Nanobody design against a ComEA family protein from Corynebacterium accolens

The target is a ComEA family DNA-binding protein from Corynebacterium accolens, and the sequence used here may be a single domain of it. The site is a largely acidic surface formed by helices and a connecting loop. The binder is a nanobody, numbered sequentially along its chain rather than by an antibody convention. All structures and binding effects described here are computed, and none has been tested by experiment.

Target sequence: PDPALADAPTAAPAGGDKISLNSATAAELMELNGVGEVTAEAIVSFREERGGFKDVEELLEVSGIGPAKFAKLKDDVQL

Starting nanobody: QVQLQESGGGLVQAGGSLRLSCAASGISISGNYMAWYRQTPGKQRERIAIIYGLGYTNYVDSVKGRFTISRDDAKNTMYLQMNSLIPEDTAVYYCNLDVNRRGISTDFWGRGTQVTVSS

Modelled complex:
Amino acid sequence: PDPALADAPTAAPAGGDKISLNSATAAELMELNGVGEVTAEAIVSFREERGGFKDVEELLEVSGIGPAKFAKLKDDVQL
Amino acid sequence: QVQLQESGGGLVQAGGSLRLSCAASGISISGNYMAWYRQTPGKQRERIAIIYGLGYTNYVDSVKGRFTISRDDAKNTMYLQMNSLIPEDTAVYYCNLDVNRRGISTDFWGRGTQVTVSS
Repeated sequence: PDPALADAPTAAPAGGDKISLNSATAAELMELNGVGEVTAEAIVSFREERGGFKDVEELLEVSGIGPAKFAKLKDDVQL
Repeated sequence: QVQLQESGGGLVQAGGSLRLSCAASGISISGNYMAWYRQTPGKQRERIAIIYGLGYTNYVDSVKGRFTISRDDAKNTMYLQMNSLIPEDTAVYYCNLDVNRRGISTDFWGRGTQVTVSS
């Protein structure tokens, strides 16, 4: 067994390329296209206020995320 | 006492249209999430349309382009316009109101209204 392959699978599963809206840190959320520090904090604050996201489209209710920004990031997130 | 009352269901031929209404009493719908669910015998209740607090909407693929959810805050009523109906749309349709206060979500449900689409 090759230790280098073990590292690659770890990165690849994390790179399943979808970031969890209900568990991601602000730093992780900033990896999303169009999401900076202010928007990432708005996402975290929103989920805390709501007790979690109900679905991905609920991002449109977050301050700083309109239809254009949502379109850029919707396929990169999951609950 | 919060109550949700669905109306507008019934029998309609395929290709036809119906408009469902959900009148709320005992609580304001303004700023809250509302949704339509449907259920056929033996299957889980399915959310088919939602309207969020800011008025954005989302639909499941099977109804996109045919159904339109809307709300009238002044009448405290939500609607579902259902066009181009097909027999697969036959189900009991339920109104849902999701009220979130300080991170605590409370769901209210109507009793349901039957929609039957004949071929």

In the starting model, the binder's Tyr33 in CDR1, framework Arg47 and CDR2 meet the target's Asp55, Glu57, Glu58 and Glu61, with Tyr56 of CDR2 resting on the target's Leu60 and Pro67. CDR3 reaches the target's Glu49, Arg50 and Lys54. Each mutant is made from the current lead, initially this design, and compared with it. Every substitution is in the binder.

With isoleucine 104 to histidine in CDR3, the binder is predicted to hold the target about as tightly as before. The isoleucine has no steady contact, and the histidine only grazes the target's Glu49. This side chain seems too peripheral for the added polarity to matter, and the starting design remains the lead.

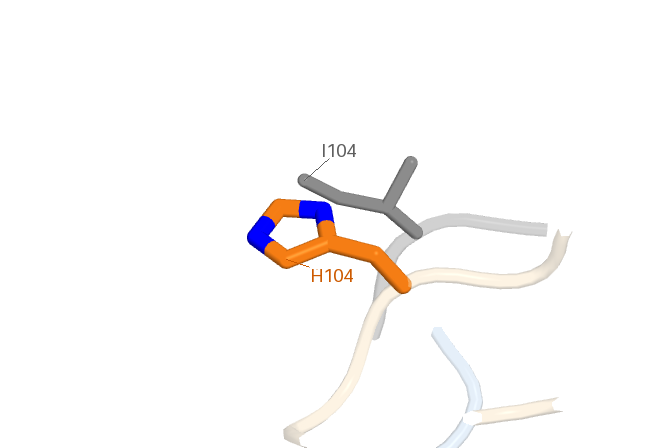
Isoleucine 104 to histidine, with the old side chain gray and the new one orange; target residues, blue in the close-ups, are too distant to appear here. These views use one predicted model apiece and draw its polar contacts as dashes; the text follows the consensus of the predictions, so the two can differ.

Tyrosine 52 to phenylalanine in CDR2 is predicted to reduce affinity relative to the current lead. The tyrosine lies against the target's Asp55, Glu57, Glu58 and Glu61 and hydrogen bonds to Asp55. The mutant cannot be placed on the target reliably, so its contacts are unknown. Phenylalanine lacks only the hydroxyl, which suggests that a ring among these carboxylates needs its hydrogen bond donor. Tyr52 stays.

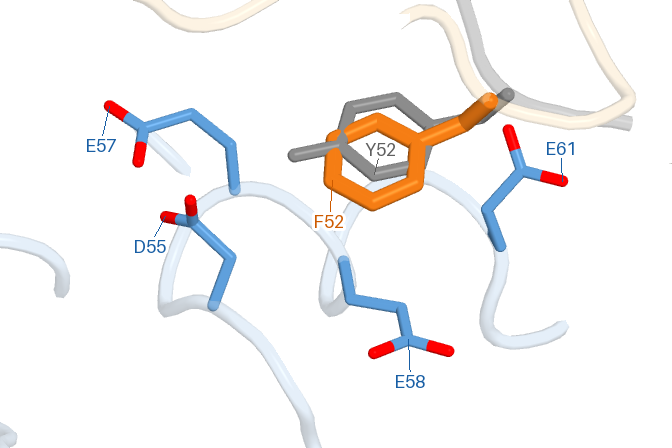
Tyrosine 52 to phenylalanine, with the target's Asp55, Glu57, Glu58 and Glu61.

For aspartate 107 to leucine in CDR3, predicted binding is sharply up. Neither residue touches the target steadily, and the binder's Asp98 loses its salt bridge to the target's Arg50, so the contacts do not explain the gain. Removing a negative charge may ease repulsion from the acidic surface, or leucine may favor a useful loop shape. This mutant becomes the lead.

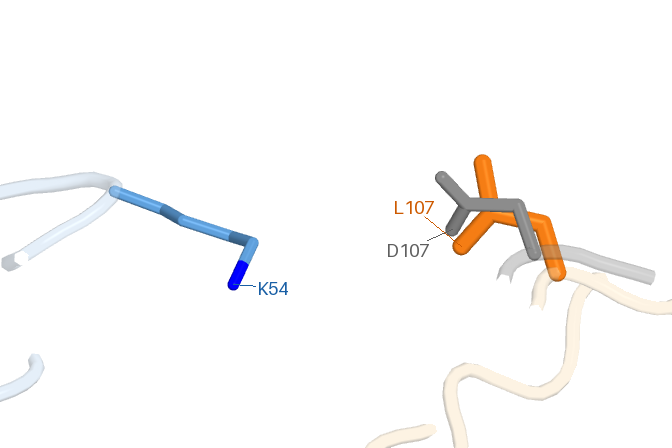
Aspartate 107 to leucine, with the target's Lys54.

In silico, tyrosine 56 to histidine in CDR2 should lower affinity. The tyrosine rests on the target's Leu60 and Pro67. Histidine keeps the Leu60 contact, hydrogen bonds to that residue's backbone and touches Glu61, but gives up Pro67. The new polar interaction apparently does not make up for having a smaller ring on this hydrophobic patch. The lead keeps Tyr56.

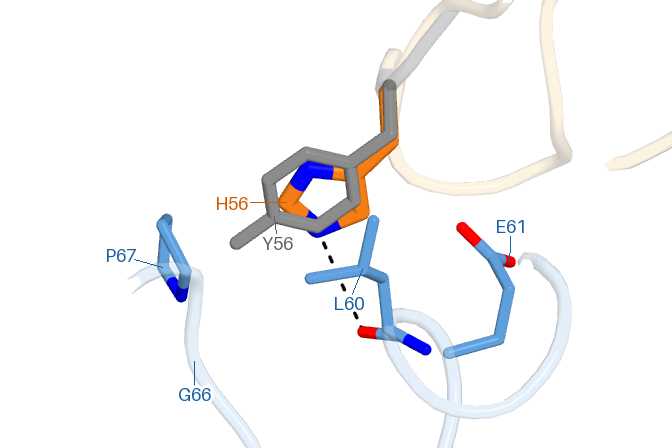
Tyrosine 56 to histidine, with the target's Leu60, Glu61, Gly66 and Pro67.

The mutant combining glycine 53 to proline with tyrosine 56 to proline, both in CDR2, is predicted to be strongly detrimental. In the lead, the Gly53 backbone hydrogen bonds to the target's Glu61 while Tyr56 covers Leu60 and Pro67. No dependable binding mode emerges for the mutant. Proline has no backbone NH to offer a carboxylate, restricts loop geometry and cannot match a tyrosine's reach. Either substitution could be responsible, and neither is kept.

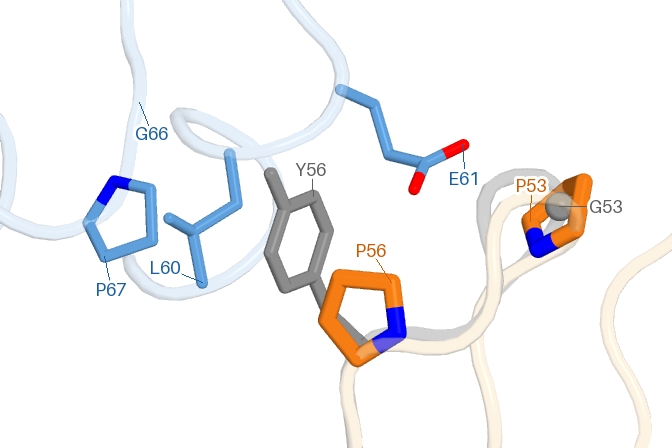
Glycine 53 to proline and tyrosine 56 to proline, overlaid on the earlier design's pose, with the target's Leu60, Glu61, Gly66 and Pro67.

Swap in tyrosine 33 to arginine in CDR1 and leucine 54 to phenylalanine in CDR2, and the nanobody ends up a much weaker predicted binder. Tyr33 sits against the target's Arg50, Glu58 and Glu61 and hydrogen bonds to Glu58, while Leu54 contacts Glu61 and hydrogen bonds to it through the backbone. The mutant's placement is uncertain. Arginine might seem suited to the glutamates, but it would also approach the target's positive Arg50, and phenylalanine could crowd the CDR2 turn. The two effects cannot be separated, and both substitutions are dropped.

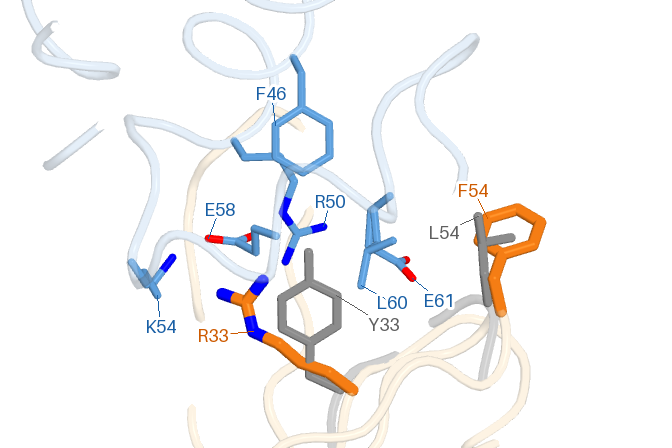
Tyrosine 33 to arginine and leucine 54 to phenylalanine, overlaid on the earlier design's pose, with the target's Phe46, Arg50, Lys54, Glu58, Leu60 and Glu61.

With tyrosine 33 to glycine, the binder is expected to bind far less tightly, and the model settles on no convincing complex. Glycine removes both the ring that lies against the target's Arg50, Glu58 and Glu61 and the hydroxyl that bonds to Glu58, probably leaving a gap in the middle of the interface. The lead is unchanged.

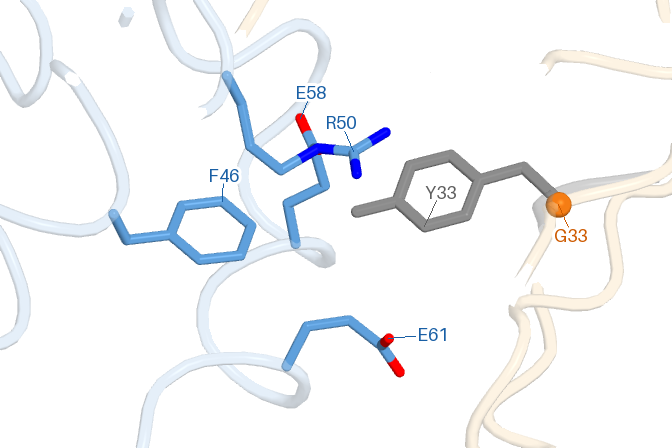
Tyrosine 33 to glycine, overlaid on the earlier design's pose, with the target's Phe46, Arg50, Glu58 and Glu61.

Tyrosine 52 to tryptophan in CDR2, together with asparagine 100 to valine in CDR3, is predicted to reduce affinity greatly. The lead's Tyr52 hydrogen bonds to the target's Asp55, and its Asn100 lies against the target's Arg50 and bonds to that backbone. The mutant's contacts cannot be assigned with confidence. Like phenylalanine, tryptophan lacks the tyrosine hydroxyl, and it is also bulkier, while valine is branched and has no polar side chain. Either could contribute, and the pair is set aside.

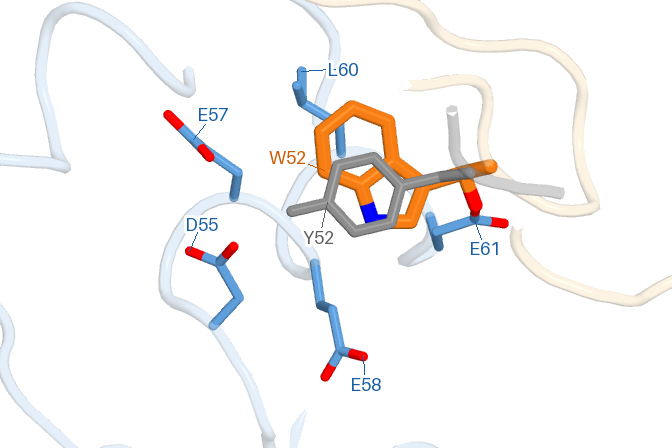
Tyrosine 52 to tryptophan, with the target's Asp55, Glu57, Glu58, Leu60 and Glu61.

For tyrosine 33 to histidine, predicted binding is steeply down, with no trustworthy pose. Histidine is aromatic and can donate a hydrogen bond, but it is shorter than tyrosine. It probably cannot both reach the target's Glu58 and fill the space beside Arg50 and Glu61. Tyr33 is retained.

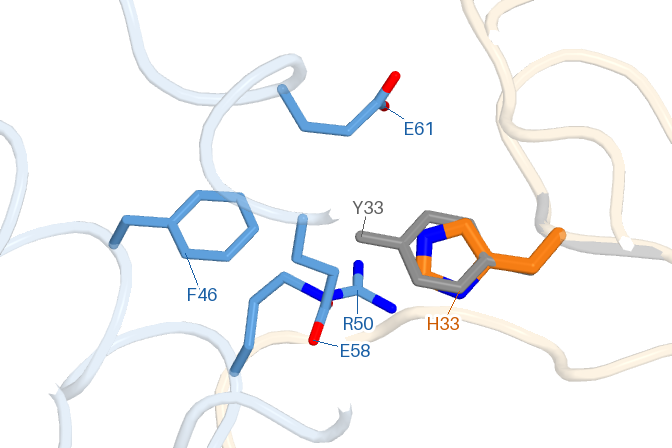
Tyrosine 33 to histidine, overlaid on the earlier design's pose, with the target's Phe46, Arg50, Glu58 and Glu61.

In silico, tyrosine 33 to glutamate should lower affinity substantially, and its position on the target is unresolved. A carboxylate could pair with the target's Arg50, but it would also face Glu58 and Glu61. Taken together, the substitutions here suggest a need for tyrosine's particular combination of a broad neutral ring and a distant hydroxyl. The lead stands.

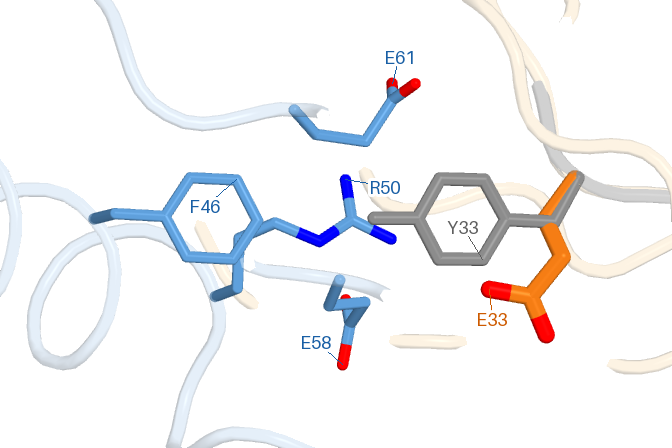
Tyrosine 33 to glutamate, overlaid on the earlier design's pose, with the target's Phe46, Arg50, Glu58 and Glu61.

The mutant pairing tyrosine 56 to leucine in CDR2 with aspartate 98 to threonine in CDR3 is computed to be highly detrimental. In the current lead, Tyr56 lies on the target's Leu60 and Pro67, and Asp98 only brushes the target's Lys54. The mutant yields no reliable complex. Leucine, like histidine, offers less surface than tyrosine, and threonine removes a charge that complements the site's basic residues. Their shares of the loss are unknown, and neither is carried forward.

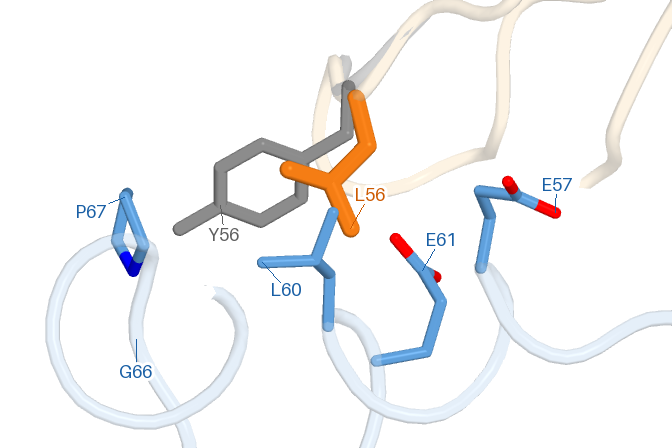
Tyrosine 56 to leucine, overlaid on the earlier design's pose, with the target's Glu57, Leu60, Glu61, Gly66 and Pro67.

Make the substitution asparagine 100 to glycine in CDR3, and the nanobody becomes a stronger binder in the model. The asparagine's packing and hydrogen bond with the target's Arg50 give way to faint contact with Glu49 and Arg50. Elsewhere, however, the binder's Asp98 regains its salt bridge to Arg50, and the backbones of its Arg102 and Gly103 form new hydrogen bonds to the target backbone at Glu49 and Glu48, respectively. Glycine probably lets the loop settle more closely, a freedom the earlier valine would not offer. This mutant is the new lead.

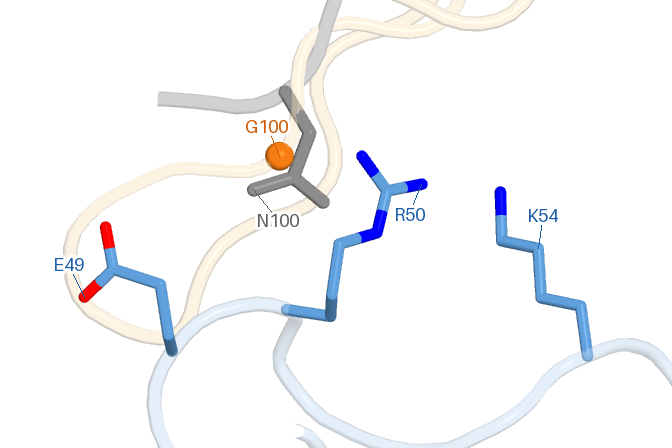
Asparagine 100 to glycine, with the target's Glu49, Arg50 and Lys54.

Asparagine 58 to threonine in CDR2, together with arginine 102 to glycine in CDR3, is predicted to enhance affinity over the current lead. Threonine still lies against the target's Glu57 but lacks the asparagine's hydrogen bond to it. Arg102 bonds to the target's Glu49 through its backbone, whereas Gly102 hardly reaches it, and the binder's Gly103 loses its bond to Glu48. These losses do not account for the improvement. Threonine suits a beta strand and glycine may relieve loop strain, but neither can be credited alone. Both enter the lead.

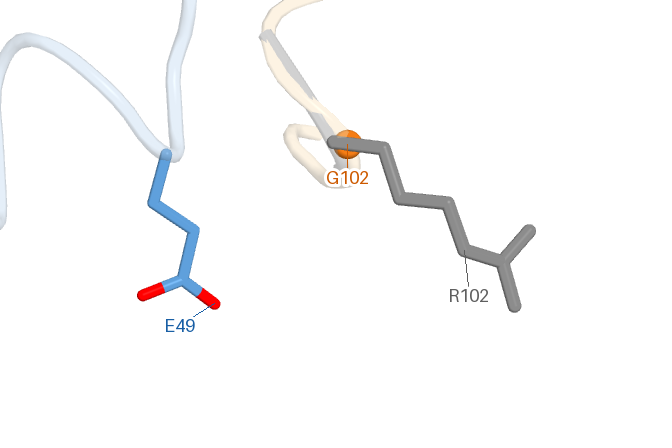
Arginine 102 to glycine, with the target's Glu49.

For glycine 103 to tryptophan in CDR3, predicted binding is down by a wide margin. The glycine makes a backbone-to-backbone hydrogen bond with the target's Glu49. Tryptophan loses it and lies on the target's Gly51 and Gly52 instead, while the binder's Gly100 gains a backbone hydrogen bond to Arg50. The bulky ring seems to shift the loop into a less favorable arrangement. Gly103 stays.

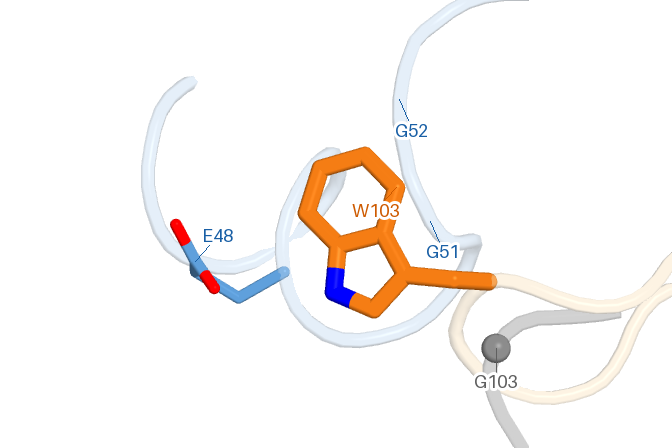
Glycine 103 to tryptophan, with the old binder overlaid on the new pose and the target's Glu48, Gly51 and Gly52.

In silico, glycine 103 to glutamine should lower affinity severely. The backbone bond to the target's Glu49 again disappears, leaving only a glancing contact. Since a flexible polar side chain and a large aromatic one have the same effect, the position probably depends on glycine's small size or the backbone angles it allows. The substitution is not adopted.

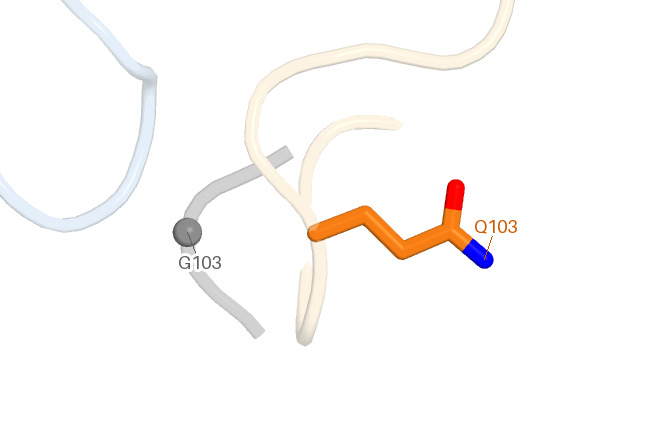
Glycine 103 to glutamine, with the old binder overlaid on the new pose and no target residue near enough to draw.

The serine 105 to glycine mutant in CDR3 is predicted to be very detrimental. Serine hydrogen bonds to the target's Lys54, whereas glycine has no steady contact, and the bond between the binder's Gly103 and the target's Glu49 is lost too. The serine may therefore anchor this part of the loop, where added flexibility does not help. Ser105 is kept.

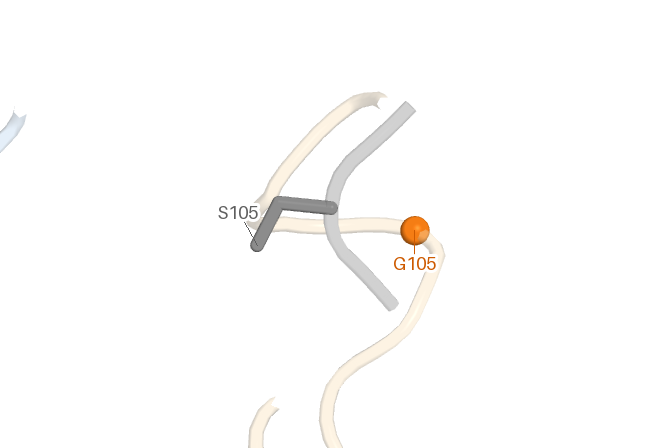
Serine 105 to glycine, with the old binder overlaid on the new pose and no target residue near enough to draw.

The best design overall carries asparagine 58 to threonine, asparagine 100 to glycine, arginine 102 to glycine and aspartate 107 to leucine. It is predicted to bind far better than the starting nanobody, and its interface is modeled with confidence.

Final nanobody: QVQLQESGGGLVQAGGSLRLSCAASGISISGNYMAWYRQTPGKQRERIAIIYGLGYTTYVDSVKGRFTISRDDAKNTMYLQMNSLIPEDTAVYYCNLDVGRGGISTLFWGRGTQVTVSS

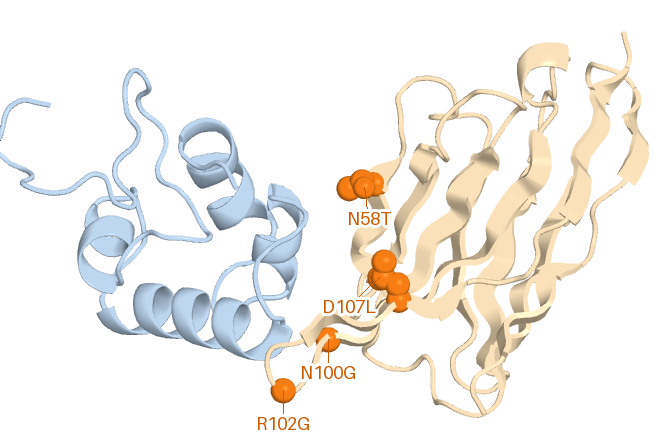
The whole final complex, with the target pale blue, the binder pale orange and the side chains that differ from the start as orange spheres.

For this target, the predictions favor tyrosines at binder positions 33 and 52, with their rings against the charged surface and their hydroxyls bonded to the target's Glu58 and Asp55, respectively. They also favor tyrosine at 56, over the target's Leu60. Around this core, the binder's Arg47 pairs with Asp55, the backbone at 53 and 54 bonds to Glu61, and Thr58 rests on Glu57, although none of these positions is tested alone.

In CDR3, the favored arrangement has Asp98 paired with the target's Arg50 and Lys54, Gly103 bonded to the Glu49 backbone and Ser105 bonded to Lys54. Glycine is preferred to asparagine at 100, and leucine to aspartate at 107, while glycine at 102 is supported only alongside Thr58. The predictions argue against replacing the three tyrosines, adding a side chain at 103 or removing the one at 105. A new hydrogen bond is not sufficient reason to keep a substitution, since the modeled gains here seem to owe more to loop fit, and perhaps charge, than to direct contacts from the changed residues.